The surface this binder covers combines helices, strands and loops, with a mixture of acidic and hydrophobic side chains. It belongs to a PqqD family protein from Betaproteobacteria, and the sequence shown may be just one domain. The binder is a nanobody, numbered sequentially along its chain rather than by an antibody scheme. All structures and binding effects here are predicted by computer, with none measured at the bench.

Target sequence: MKVSIPDSVLSTELHDEGVLLNLETGEYFGLDGVGMEMWKLLRANGDVGAARAALLEQYDVAEDVLAKDLDELIAKLAERKLLVVADE

Starting nanobody: QVQLVESGGGLVQAGGTLKLSCAASGSTSSIRDMAWYRQAPGKQRELVASISNRGWIRYADSVKGRFTISKDNAENTLYLRMNSLKPEDTAVYYCKALLAIDDLIPSYWGQGTQVTVSS

Every replacement is made in the binder, on the best design so far.

## Design 1: CDR2 and CDR3

Is p.Arg58Asn/p.Ile105His a gain, a loss or neutral for binding? A predicted loss. CDR2 gives up a positive charge and CDR3 a hydrophobic side chain. Neither this design nor the starting one has a reliable placement on the target, so contacts cannot explain the difference.

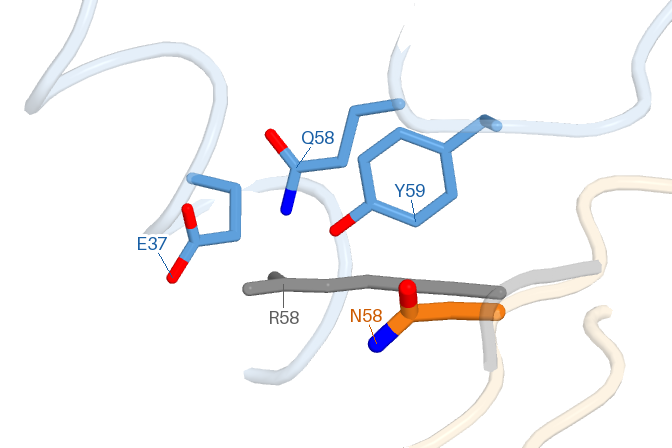
Binder p.Arg58Asn near target Glu37, Gln58 and Tyr59, with the old side chain gray, the new one orange and target residues blue, as in every close-up. Dashes in these pictures mark polar contacts in a single prediction; the discussion ignores those that don't recur across predictions.

## Design 2: positions 55 and 103

Tighter or looser binding after p.Gly55Ser/p.Asp103Met? Looser, by prediction. Serine restricts a flexible spot in CDR2, and methionine removes an acid from CDR3. How the proteins meet is still uncertain, leaving no contacts to interpret.

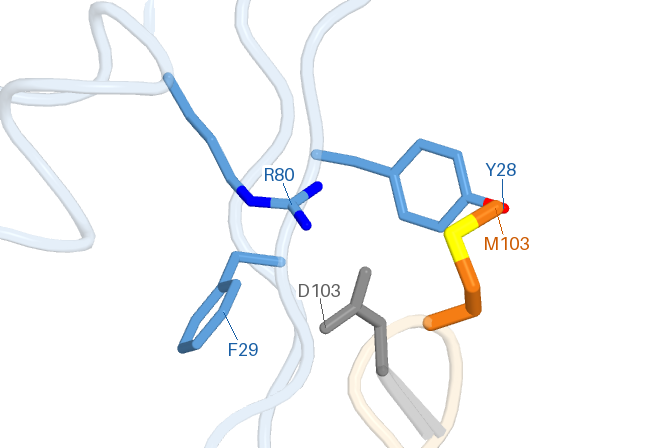
Binder p.Asp103Met with target Tyr28, Phe29 and Arg80.

## Design 3: positions 33 and 58

Is p.Asp33Phe/p.Arg58Gly worse at binding than the best design so far? Yes, it is predicted to be worse. An aromatic ring replaces an acid in CDR1, and CDR2 loses a long, basic side chain. With no dependable model of the complex, the cause is unclear, and the starting design stays.

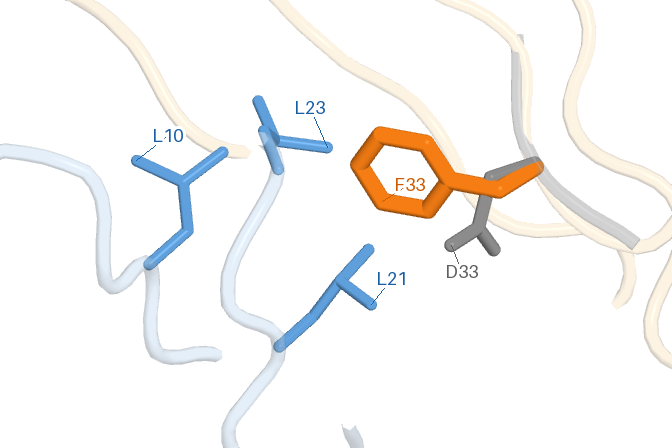
Binder p.Asp33Phe with target Leu10, Leu21 and Leu23, the old binder overlaid on the new pose.

## Design 4: position 33

Does p.Asp33Glu count as a gain, a loss or neutral? A large predicted gain, and it is carried forward. The binder now settles into a credible position, with its Glu33 hydrogen bonding to the backbone of target Gly33. Glutamate keeps the charge of aspartate but is one carbon longer, which plausibly lets it reach that backbone. The gain comes despite a like charge nearby, on target Asp32.

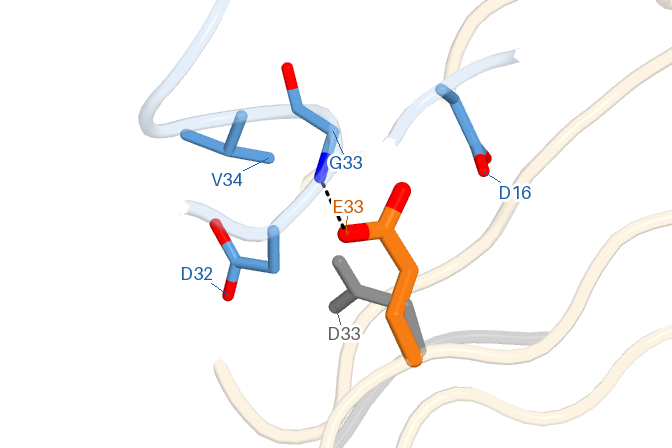
Binder p.Asp33Glu with target Asp16, Asp32, Gly33 and Val34.

## Design 5: positions 102 and 107

Does binding tighten or loosen with p.Asp102Gly/p.Ser107Ala? It is expected to tighten, and both CDR3 replacements are kept. Position 102 has no lasting target contact in either form, and Ala107 gives up serine's hydrogen bond to target Glu17. Binder Lys96 and Leu98 also lose their hold on Glu17.

In exchange, binder Glu33 adds a hydrogen bond to the backbone of target Val34, and binder Leu104 rests against target Val19. The benefit may come from a reseating of the binder, though neither replacement can be credited alone.

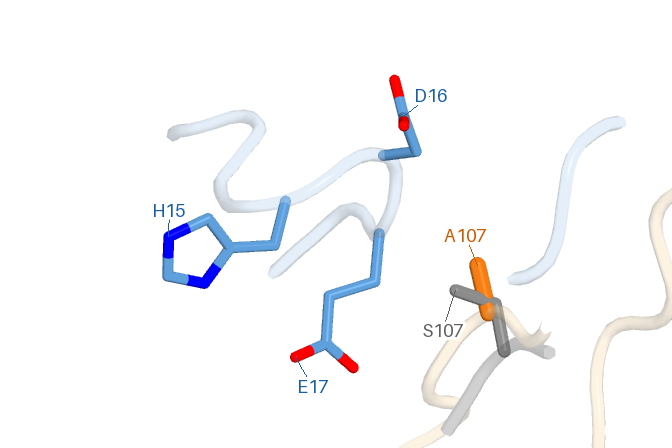
Binder p.Ser107Ala with target His15, Asp16 and Glu17.

## Design 6: positions 101 and 106

Does p.Ile101Val/p.Pro106Gly bind worse than the best design so far? No, its predicted binding is better, and both replacements are carried forward. Neither new CDR3 residue holds on to the target, and the old proline only grazed target Glu17. Elsewhere, binder Lys96 forms salt bridges with target Asp16 and Glu17, and binder Glu33 nestles against target Asp32. Exchanging rigid proline for flexible glycine may help the loop adjust, although the valine could contribute too.

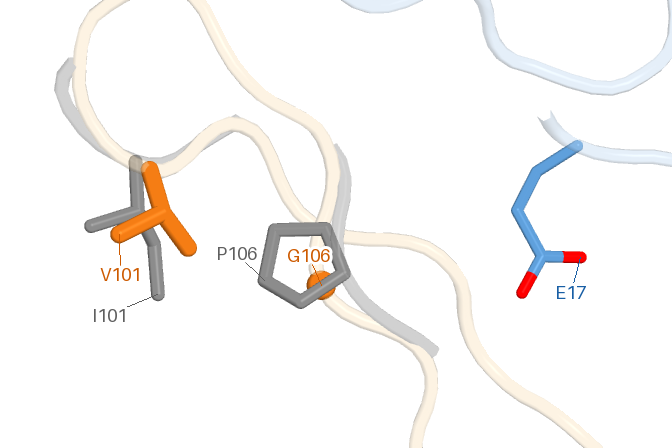
Binder p.Pro106Gly and p.Ile101Val with target Glu17.

## Design 7: positions 55 and 56

Gain, loss or neutral for p.Gly55Arg/p.Trp56Phe? A loss in computed binding. In CDR2, position 55 only brushes target Asp60 and Val61, whichever residue it carries. Trp56 lies among target Val34, Met38, Leu55, Tyr59, Val61, Leu66 and Asp69, and hydrogen bonds to Asp69. Phenylalanine keeps most of this contact but loses Leu55 and, lacking a ring NH, the hydrogen bond. Binder Arg58 also loses its hydrogen bond to target Tyr59. The smaller ring is a likely cause, but it is not tested alone.

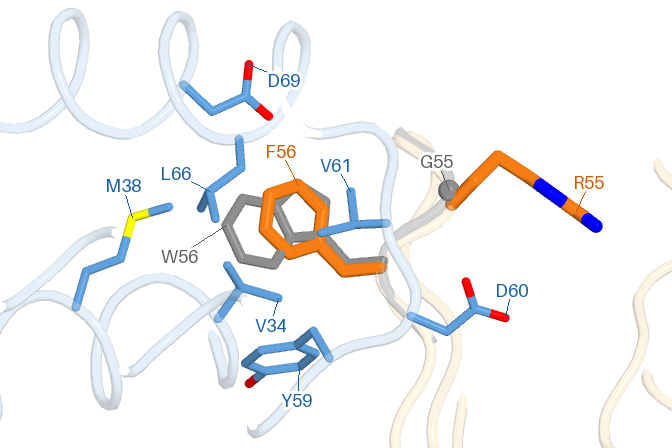
Binder p.Trp56Phe and p.Gly55Arg with target Val34, Met38, Tyr59, Asp60, Val61, Leu66 and Asp69.

## Design 8: position 105

Tighter or looser after p.Ile105Trp? Much looser, the prediction says. In CDR3, Ile105 fits against target Glu17, Gly30, Leu31 and Asp32. Tryptophan loses Glu17 while adding a hydrogen bond to the Gly30 backbone. Binder Tyr37 and Lys96 gain hydrogen bonds to the backbone of target His15, but binder Arg32 loses its salt bridge to target Asp32, and binder Glu33 no longer presses against that residue. The bulky ring probably shifts the surrounding interface.

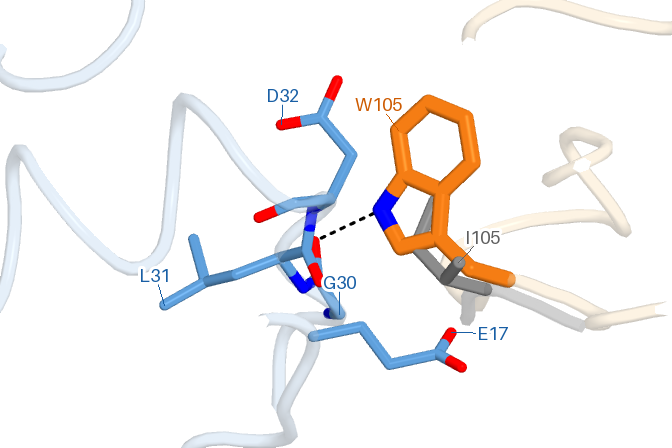
Binder p.Ile105Trp with target Glu17, Gly30, Leu31 and Asp32.

## Design 9: positions 56 and 57

Is p.Trp56Leu/p.Ile57Met a worse binder than the best design so far? Yes, far worse as modelled. Of the tryptophan's partners on the target, leucine reaches only Val34 and Val61. Met57 keeps the backbone hydrogen bond to target Asp60 and adds contact with it. Binder Arg54 trades contact with target Val65 for a salt bridge to Glu72, and binder Arg58 again loses its hydrogen bond to target Tyr59. Together with design 7, this suggests that the hydrophobic patch needs a large ring, though both designs carry a second replacement.

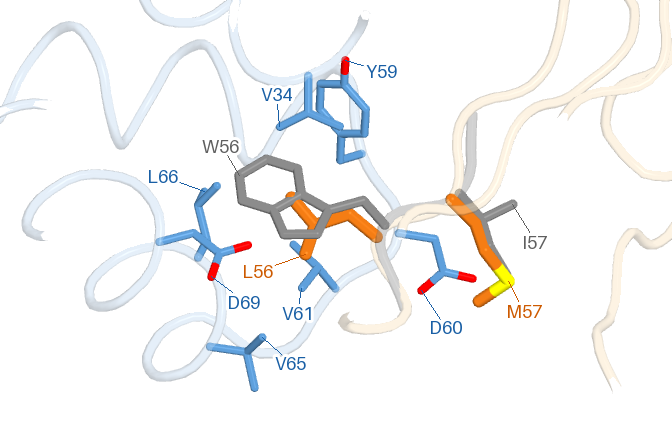
Binder p.Trp56Leu and p.Ile57Met with target Val34, Tyr59, Asp60, Val61, Val65, Leu66 and Asp69.

## Design 10: positions 32 and 103

Would you call p.Arg32His/p.Asp103Ala a gain, a loss or neutral? The prediction is a loss. In CDR1, the shorter, mostly uncharged histidine only skims target Asp32, where arginine makes a salt bridge. In CDR3, Ala103 keeps the backbone hydrogen bond to target Gly30 and touches target Tyr28, but cannot pair with target Arg80 as aspartate does. Losing these charge pairs probably explains the result, with the share of each unknown.

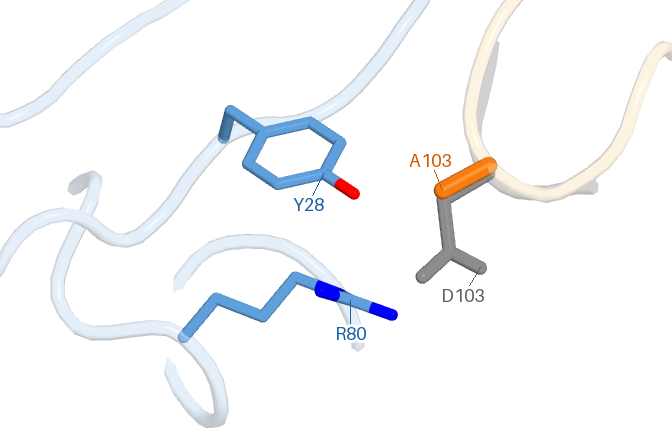
Binder p.Asp103Ala with target Tyr28 and Arg80.

## Design 11: position 58

Is binding tighter or looser with p.Arg58Pro? It is predicted to be far looser. Binder Arg58 forms a salt bridge with target Glu37, and both lies against and hydrogen bonds to target Tyr59. With proline, the binder no longer has a trustworthy placement. Proline cannot supply that reach or charge, and it may also distort the backbone next to binder Ile57, which bonds to target Asp60.

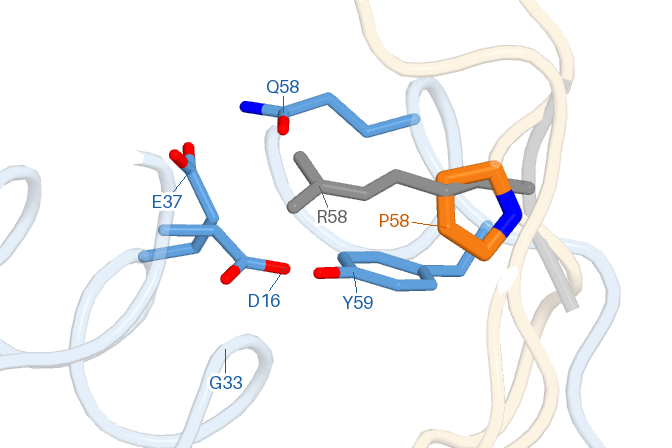
Binder p.Arg58Pro with target Asp16, Gly33, Glu37, Gln58 and Tyr59, the variant overlaid on the earlier design's pose.

## Design 12: position 105 again

Does p.Ile105Asn fall below the best design so far? Yes, its expected binding is worse. Asparagine makes only glancing contact with target Glu17, Gly30, Leu31 and Asp32, where isoleucine sits snugly. Binder Lys96 loses its salt bridge to target Asp16, while it and Tyr37 gain hydrogen bonds to the target's His15 backbone. Since both polar asparagine and bulky tryptophan fare worse, this spot seems to suit a medium-sized hydrophobic residue.

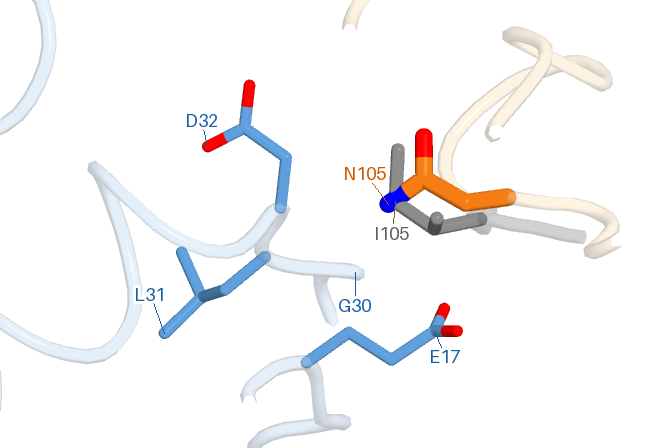
Binder p.Ile105Asn with target Glu17, Gly30, Leu31 and Asp32.

## Design 13: positions 30 and 58

Is p.Ser30Ala/p.Arg58Lys a gain, a loss or neutral? About neutral in the prediction, so it is not adopted. Position 30, in CDR1, has no persistent target contact either way. Lys58 loses the salt bridge to target Glu37 but still leans on and hydrogen bonds to target Tyr59. That bridge therefore looks dispensable when a long, basic side chain remains.

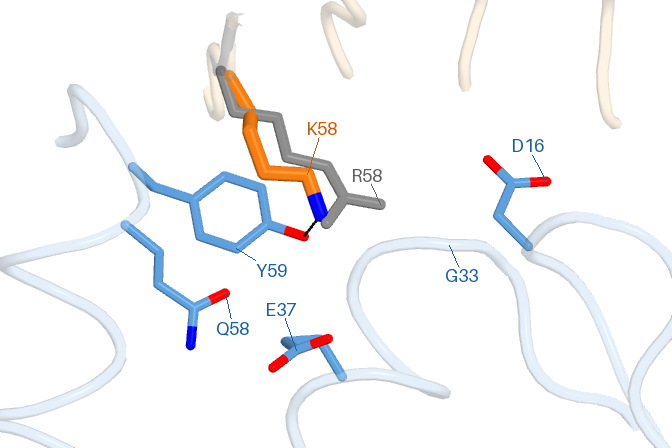
Binder p.Arg58Lys with target Asp16, Gly33, Glu37, Gln58 and Tyr59.

## Design 14: positions 98 and 107

Tighter or looser following p.Leu98Met/p.Ala107Ser? Neither, really: predicted binding is about the same, and the best design so far stays. In CDR3, Met98 keeps leucine's contact with target Asp32 but loses Glu17, while the restored Ser107 hydrogen bonds to Glu17. Binder Lys96 loses its bridge to target Asp16 and, along with Tyr37, bonds to the target's His15 backbone. These exchanges may roughly cancel.

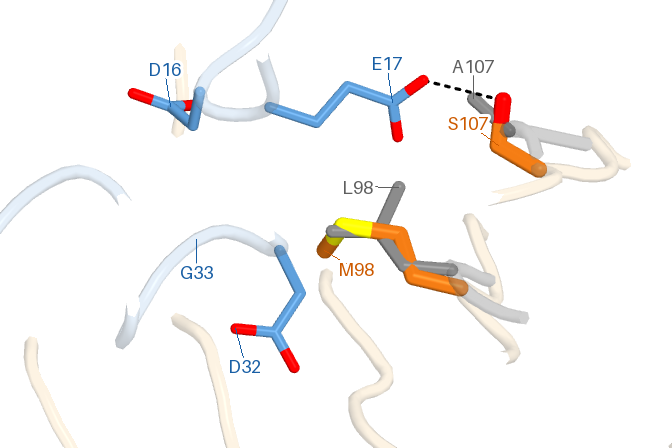
Binder p.Leu98Met and p.Ala107Ser with target Asp16, Glu17, Asp32 and Gly33.

## Design 15: positions 33 and 58 again

Is p.Glu33Ile/p.Arg58Lys worse at binding than the best design so far? Yes, it is computed to be far worse. Isoleucine still touches target Asp32, Gly33 and Val34 and removes the like-charge pairing with Asp16 and Asp32, but its side chain cannot hydrogen bond to the Gly33 and Val34 backbone. Binder Lys58 stays against target Tyr59, but lacks the Glu37 bridge and hydrogen bonds to target Gln58 instead. Binder Lys96 loses its bridge to target Glu17. Because Lys58 is tolerated in design 13, losing the glutamate is the likelier cause.

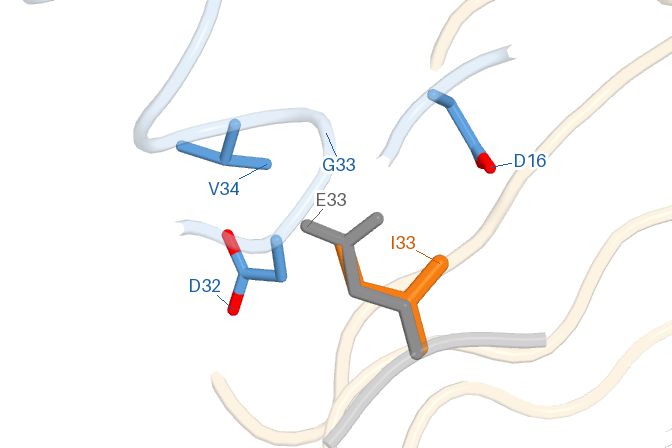
Binder p.Glu33Ile with target Asp16, Asp32, Gly33 and Val34.

## Design 16: positions 33 and 52

Does p.Glu33Arg/p.Ser52Val bring a gain, a loss or no change? A large predicted loss. The binder's position becomes uncertain, so the new contacts cannot be read. Arginine might seem a natural partner for target Asp16 and Asp32, but it cannot accept hydrogen bonds from backbone NH groups as glutamate can. Ser52, in CDR2, has only faint contact with target Val34, though the bulkier valine may share the blame.

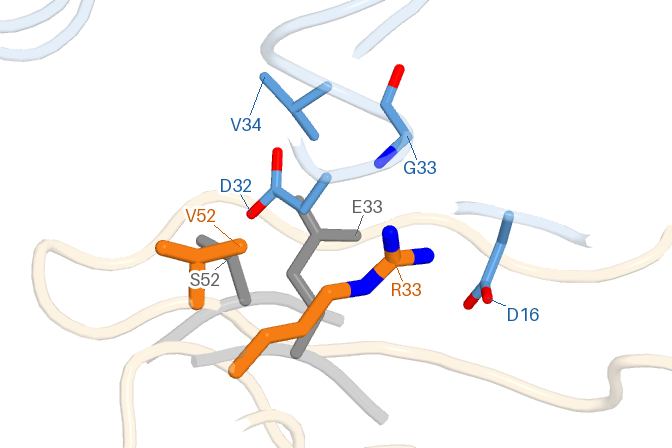
Binder p.Glu33Arg and p.Ser52Val with target Asp16, Asp32, Gly33 and Val34.

## What this target wants

The best overall is design 6, carrying p.Asp33Glu/p.Ile101Val/p.Asp102Gly/p.Pro106Gly/p.Ser107Ala. Its predicted binding is far better than that of the starting nanobody, and its interface is modelled with confidence.

Final nanobody: QVQLVESGGGLVQAGGTLKLSCAASGSTSSIREMAWYRQAPGKQRELVASISNRGWIRYADSVKGRFTISKDNAENTLYLRMNSLKPEDTAVYYCKALLAVGDLIGAYWGQGTQVTVSS

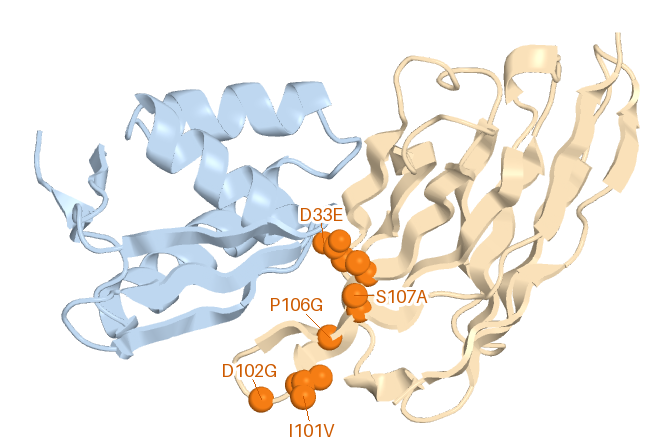
The whole final complex, with the target pale blue, the binder pale orange and side chains that differ from the start as orange spheres.

The predictions favor glutamate at binder position 33, reaching the backbone of target Gly33 and Val34 despite the neighboring acids. They favor tryptophan at 56, covering the hydrophobic patch and bonding to target Asp69, and isoleucine at 105, against target Gly30 to Asp32. Position 58 suits arginine or lysine beside target Tyr59.

Around these, the favored design pairs charges: binder Arg32 with target Asp32, Arg54 with Asp69, Lys96 with Asp16 and Glu17, and Asp103 with Arg80. Binder Ile57 and Asp103 add backbone hydrogen bonds, Leu104 covers target Val19 and Tyr28, and framework Tyr37 and Trp109 meet target His15. These contacts are not tested one at a time. Small residues at 101, 102, 106 and 107 are favored in the pairs tried, probably through their effect on the loop.

The predictions argue against a shorter, hydrophobic or positive residue at 33, a smaller side chain at 56, proline at 58, a bulky or polar residue at 105, and removing the charges at 32 and 103 together.